# Editing a nanobody against a Marinomonas acyl carrier protein

Target, acyl carrier protein from Marinomonas: MKNITRNEIRALIREILEKNNDTNHIGDDDALISSGRLDSLDIAELMIYLQDEYGINTANSDPDFYNKLDSIESITQYINQHN

Starting nanobody, numbered sequentially along the chain: QVQLVESGGRLVQTGGSLRLSCAASGDTFSDYDVGWFRQAPGKEREFVAAINSDGSRTYYADSVAGRFTISRDNAKNTVALQMNSLKPEDTAIYYCAAFPLDDDGSLIFYWGQGTQVTVSS

Structure prediction before any mutation:
Amino acid sequence: MKNITRNEIRALIREILEKNNDTNHIGDDDALISSGRLDSLDIAELMIYLQDEYGINTANSDPDFYNKLDSIESITQYINQHN
Amino acid sequence: QVQLVESGGRLVQTGGSLRLSCAASGDTFSDYDVGWFRQAPGKEREFVAAINSDGSRTYYADSVAGRFTISRDNAKNTVALQMNSLKPEDTAIYYCAAFPLDDDGSLIFYWGQGTQVTVSS
Repeated sequence: MKNITRNEIRALIREILEKNNDTNHIGDDDALISSGRLDSLDIAELMIYLQDEYGINTANSDPDFYNKLDSIESITQYINQHN
Repeated sequence: QVQLVESGGRLVQTGGSLRLSCAASGDTFSDYDVGWFRQAPGKEREFVAAINSDGSRTYYADSVAGRFTISRDNAKNTVALQMNSLKPEDTAIYYCAAFPLDDDGSLIFYWGQGTQVTVSS
């Protein structure tokens, strides 16, 4: 159950990084937004994915929300807490 | 604080073309990534296209890829959406949005009021 969600998020993040020509290793705890590996378009794509796939309203619902999206692990935990 | 105004929405025939414009006031678009979204009646707002601050990168939803083109003119402080080969399913209110990152890494969306596009069969 939880592993399926994490694997989906890993796949999404790796696809985004490939489009950005970022071939560096990415572990589940590695920073995405604060490291600059994802730009604002990538973050928007992630937010829309979360809304479409998990029914999570990500726009302006929590001012600290984006700090909770800074890794594959954090994203997975956020989904599990809201779905 | 940026304020966004969409324009150009109207009634068009299937197969037609339309160009939407998003103008910013109170600030300049050159510091923002910009996206177009749309909302059809009874549906959630969906992503259409986005362009980064210098215009070097674009992204399109699969439903519009090859038919729509996003562009920006930072000298005129505008972003445009050229819509070709329009279909009835493209009928929606179209919104532009600006995506600034805050100093602390927060993403804040600034939304326009929307412009109605209606595609008749």

Nothing was measured at the bench; all structures and effects on binding are a model's predictions.

1. The first mutant was D33→S + S106→P. In the nanobody's CDR1, D33 hydrogen-bonded to target S40 and rested against target L41, while S106 in CDR3 only grazed target P63 and Y66. The pair was predicted to diminish binding relative to the starting design and was dropped. The model could not place the mutant reliably. Serine may have been too short to keep the hydrogen bond, or proline may have strained CDR3.

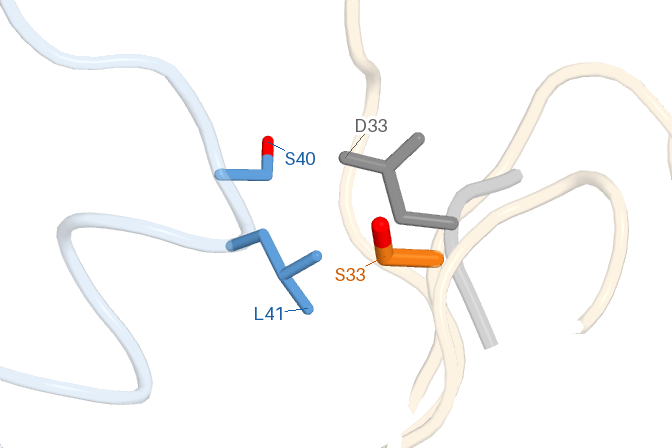
D33→S beside target S40 and L41, with the old side chain gray, the new one orange and the target's residues blue. Each close-up shows one of several predicted models, with close polar atoms joined by dashes; the description keeps to bonds found in a majority of the models.

2. D33→L + L107→Y changed the same aspartate along with a CDR3 leucine that lay against target S40, I43 and Y66 and made a backbone hydrogen bond to Y66. By the score it was inferior to the start. Its pose was uncertain, but a leucine side chain cannot replace the aspartate's hydrogen bond, and tyrosine may have been too bulky at 107.

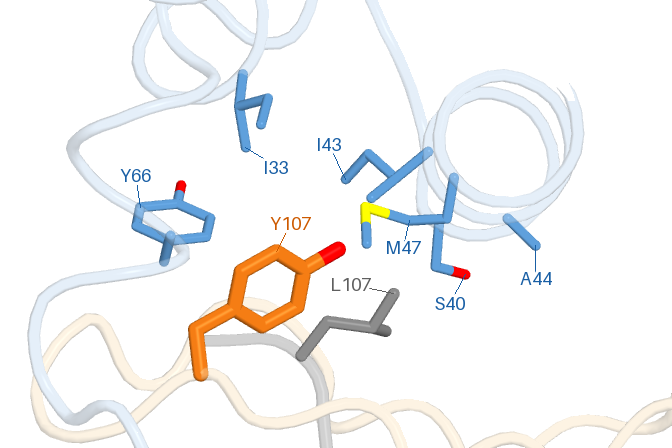
L107→Y among target S40, I43, M47 and Y66.

3. In L101→M + L107→E, both CDR3 leucines were replaced: L101 had touched target S40, and L107 target S40, I43 and Y66. The predicted effect was negative, and no dependable complex emerged. A charged glutamate beside largely nonpolar side chains was a plausible cost, though the methionine could have contributed.

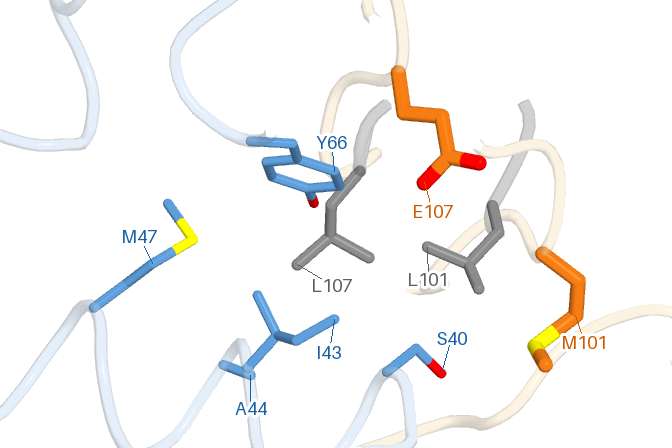
L101→M + L107→E near target S40, I43 and Y66.

4. Next came A50→L + D104→N. A50 in CDR2 sat against target L41, and D104 in CDR3 brushed target N67. These edits were expected to hurt binding. Without a trustworthy pose, one could only suspect that the space next to target L41 suited a methyl group better than a leucine.

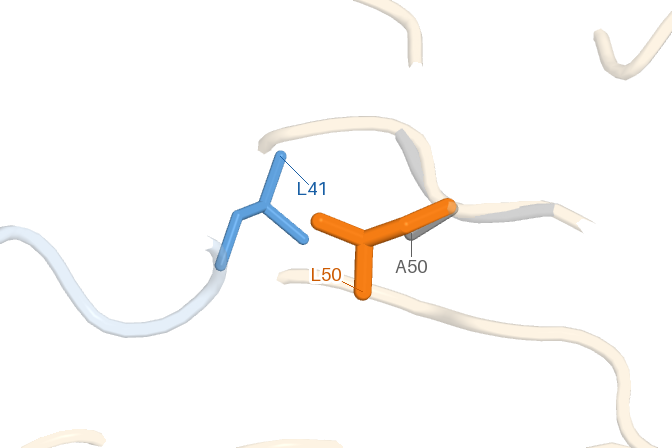
A50→L next to target L41, with the two designs superimposed.

5. I51→L + R57→Y altered CDR2, where I51 had little contact with target L41 and R57 formed salt bridges with target D39 and D42. The mutant scored as inferior, so the starting design remained the best so far. The docking was unresolved. Tyrosine has no positive charge to offer the two aspartates, which made the arginine's loss the likelier cause.

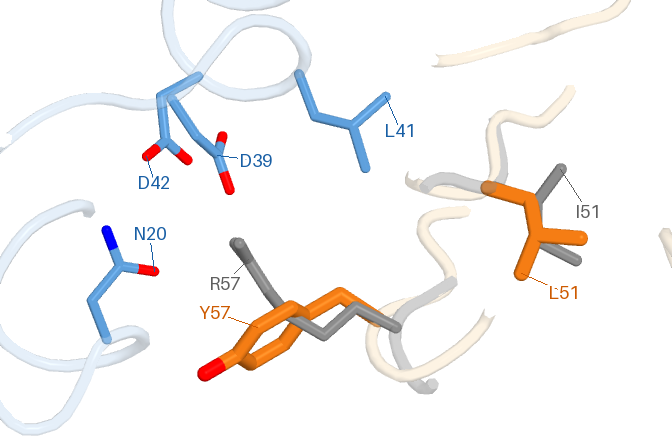
I51→L + R57→Y by target D39, L41 and D42, with the two designs superimposed.

6. F99→Y + L107→P changed two CDR3 residues, F99 covering target S40, L41 and A44, and L107 covering target S40, I43 and Y66. The model predicted diminished binding and did not settle on a pose. The added hydroxyl may have been buried without a partner, and proline, which restricts the backbone and lacks an amide hydrogen, may have disturbed the loop near target Y66.

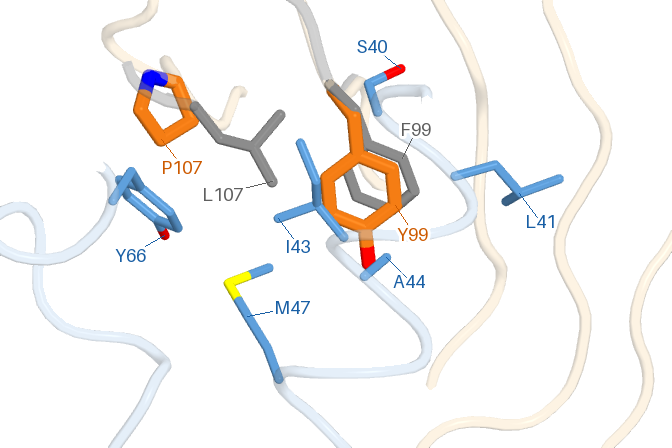
F99→Y + L107→P facing target S40, L41, I43, A44 and Y66.

7. Y59→Q + S106→N replaced a CDR2 tyrosine that leaned on target E45 and the serine that skimmed target P63 and Y66. This was predicted to boost binding greatly, and it became the best design so far. Q59 hydrogen-bonded to target E45 and packed against both E45 and L41, while N106 only grazed target Y66. Nanobody F99 lost its contact with target L41. A flexible amide donating a hydrogen bond to a carboxylate was the most visible explanation, although the two edits were not tested apart.

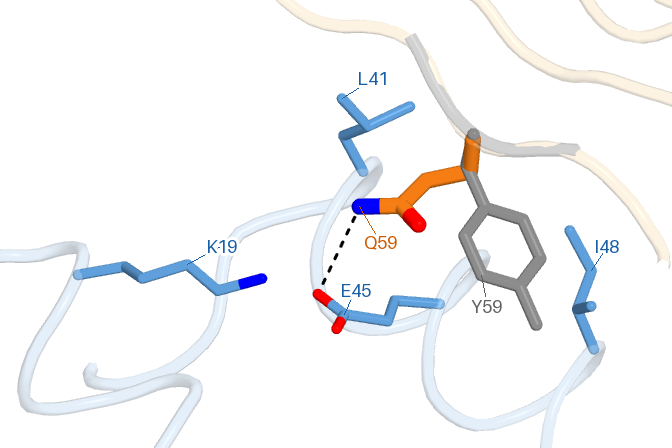
Y59→Q with target K19, L41, E45 and I48, the two designs superimposed.

8. On that background came D33→E + N52→H. Here D33 hydrogen-bonded to target S40 and the backbone of target L41, and N52 in CDR2 lay against that leucine. The predicted effect was about neutral, and the edits were not kept. E33 made only glancing contact with target S40 and L41, H52 maintained the packing, and framework R45 gained a backbone hydrogen bond to target N57. That gain may have offset the bonds lost at 33.

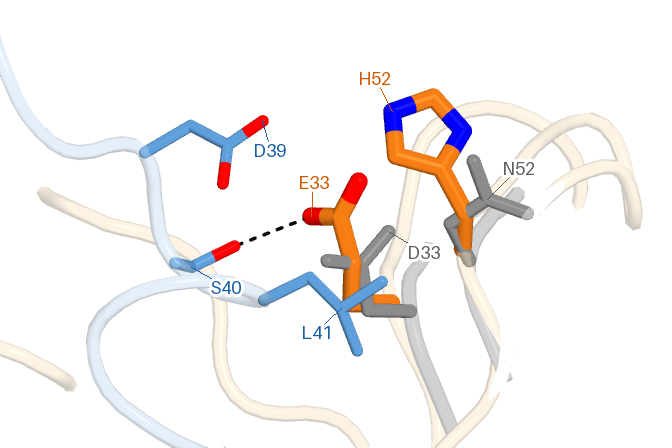
D33→E + N52→H alongside target D39, S40 and L41.

9. Q59→N + L101→P shortened the glutamine that touched target L41 and bonded to target E45, and replaced a leucine now resting on target S40 and I43. It was far inferior by the score to the best design so far. No reliable placement was found. Asparagine may have fallen short of the glutamate, or proline may have bent CDR3 away.

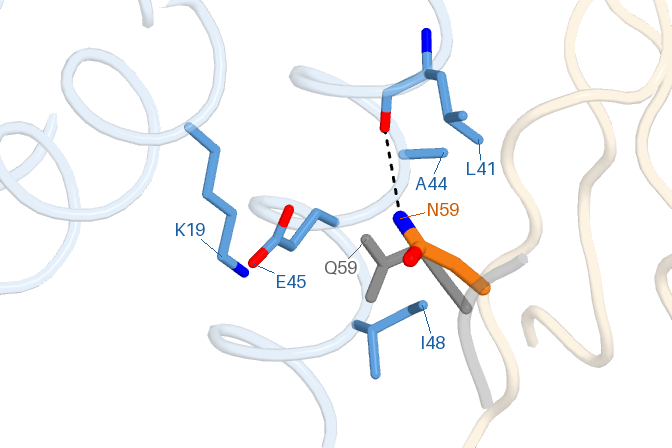
Q59→N near target L41, E45 and I48.

10. With L101→P + L107→V, the edits fell on two leucines that shared target S40 and I43, with L107 also reaching target Y66. The combination was expected to hurt binding badly, and its geometry was too uncertain to read. Both replacements offer less nonpolar reach. Two large losses now had P101 in common, which cast suspicion on it without isolating it.

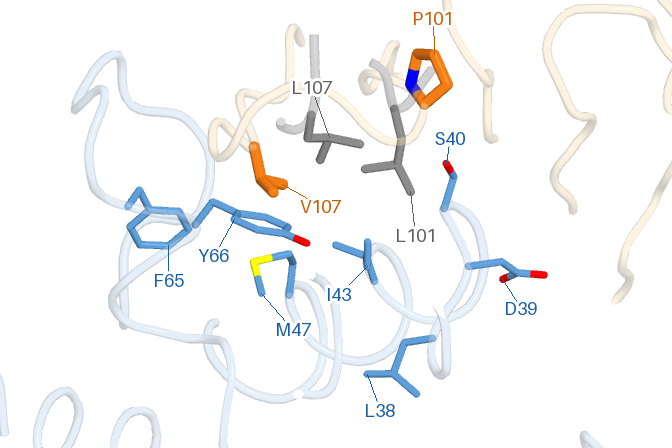
L101→P + L107→V opposite target S40, I43 and Y66.

11. Q59→K + L101→T revisited the hydrogen-bond partner of target E45 and the leucine over target S40 and I43. The predicted effect was strongly negative. K59 formed a salt bridge with target E45 and still touched L41, but T101 made no lasting contact. In the framework, E44 lost its hydrogen bond to target N57, and D62 its backbone hydrogen bond and packing with target D52. The new charge pair apparently could not make up for these losses.

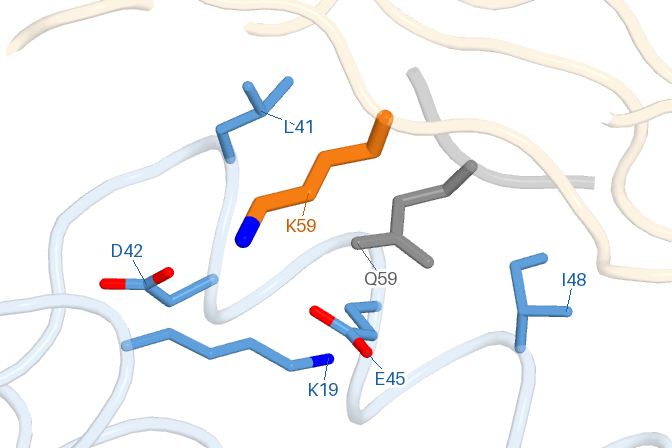
Q59→K among target K19, L41, D42 and E45.

12. I51→L + T58→I involved two CDR2 residues at the fringe of target L41. The model predicted greatly diminished binding. Both new side chains stayed peripheral, yet framework F37 came away from target A59, and framework F47 from target A44 and M47. The local contacts did not explain this; a reshaped CDR2 may have tilted the nanobody.

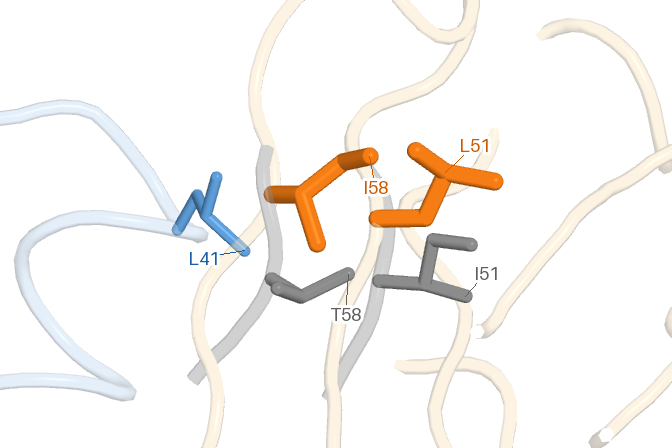
I51→L + T58→I beside target L41.

13. In Y32→L + N106→A, the CDR1 tyrosine had no persistent target contact and the asparagine just brushed target Y66. This mutant was superior by the score and was carried forward. L32 also stayed off the target, but A106 settled against target Y66, and nanobody W111 gained packing on target A59. A methyl group may have suited the aromatic ring better than an amide, though an indirect effect of L32 was also possible.

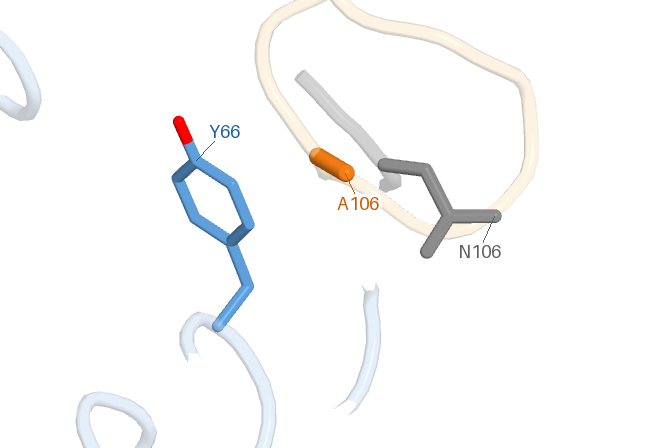
N106→A next to target Y66.

14. N52→S + P100→V exchanged the asparagine lying on target L41 and a CDR3 proline with no stable target contact. The edits were expected to help binding, giving a new best design so far. S52 scarcely reached target L41, and V100 made no steady contact. Nanobody A106, L107 and W111 lost their packing on target Y66, M47 and A59, respectively. The contacts therefore did not explain the gain; perhaps removing proline let CDR3 relax.

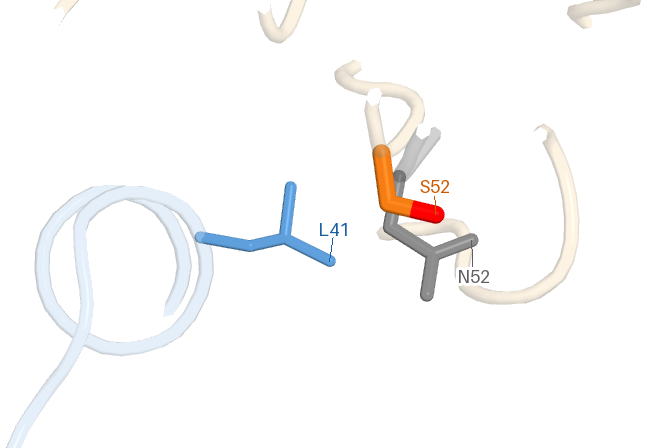
N52→S by target L41.

15. D104→Y + L107→P replaced an aspartate that was by now clear of the target and the leucine seated on target S40 and Y66. The predicted effect was negative, and neither edit was retained. Y104 merely skimmed target I33 and S34, while P107 packed against target I43 and Y66 but not S40. As in mutant 6, proline may have constrained the loop unfavorably.

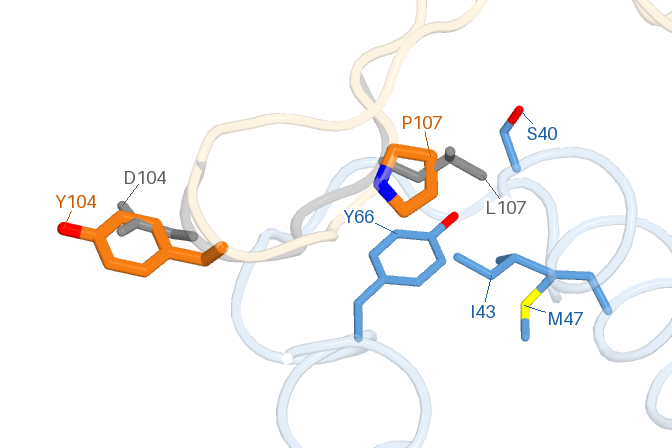
D104→Y + L107→P with target S40, I43, M47 and Y66.

16. D33→Y + G105→Q changed the aspartate bonded to target S40 and the L41 backbone, plus a CDR3 glycine in light contact with target I33 and Y66. By the score the mutant was far inferior, and it was set aside. The model gave no credible pose. Tyrosine probably could not reproduce the aspartate's close hydrogen bonds, and the loop may also have needed glycine's flexibility.

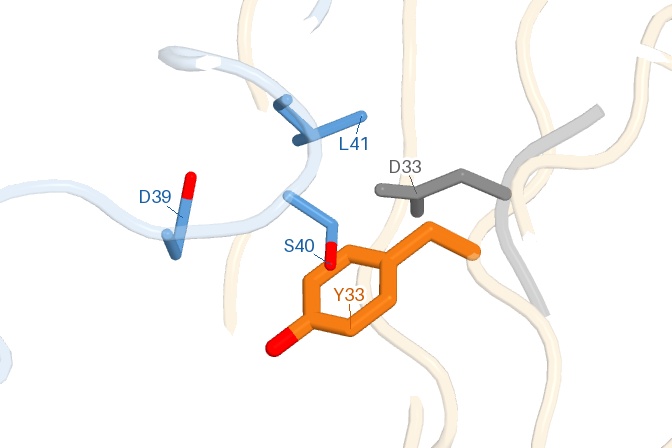
D33→Y near target D39, S40 and L41.

The best design overall was mutant 14, which carried Y32→L + N52→S + Y59→Q + P100→V + S106→A. It was far superior to the start by the score, and its interface was modelled with confidence.

Final sequence: QVQLVESGGRLVQTGGSLRLSCAASGDTFSDLDVGWFRQAPGKEREFVAAISSDGSRTQYADSVAGRFTISRDNAKNTVALQMNSLKPEDTAIYYCAAFVLDDDGALIFYWGQGTQVTVSS

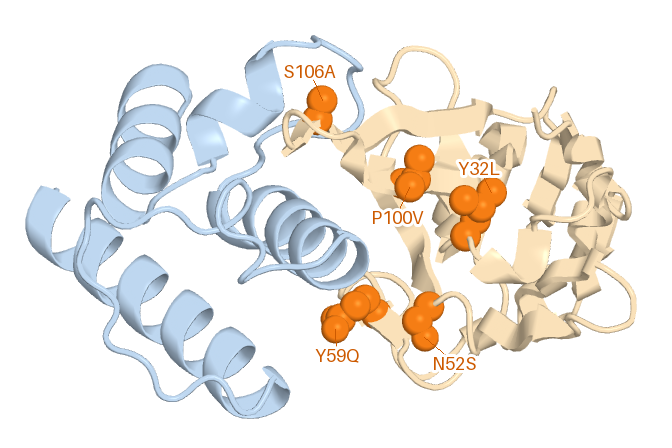
The whole final complex, with the target pale blue, the nanobody pale orange and the side chains that differ from the start as orange spheres.

The predictions favored a binder with matched polar groups around the target stretch from D39 to E45. That meant a short aspartate at nanobody position 33 for target S40 and the L41 backbone, arginine at 57 for target D39 and D42, and glutamine at 59 for target E45. They also favored nonpolar cover from CDR3, with F99 on target S40 and A44, L101 on target D39, S40 and I43, and L107 on target S40 and Y66.

The unedited framework supplied the rest. Its F47 lay on target A44, M47 and I48, and its F37 on target A59. Its E44 hydrogen-bonded to target N57, and its D62 made a backbone hydrogen bond to target D52 despite nearby like charges.

Because every edit came in a pair, the cautions are tentative. The predictions argued against replacing the nanobody's leucines at 101 and 107, removing the charge at 57, enlarging A50, or altering I51 and its neighbors. At 33, only the mutant carrying glutamate held level, so an acidic side chain was the favored choice there.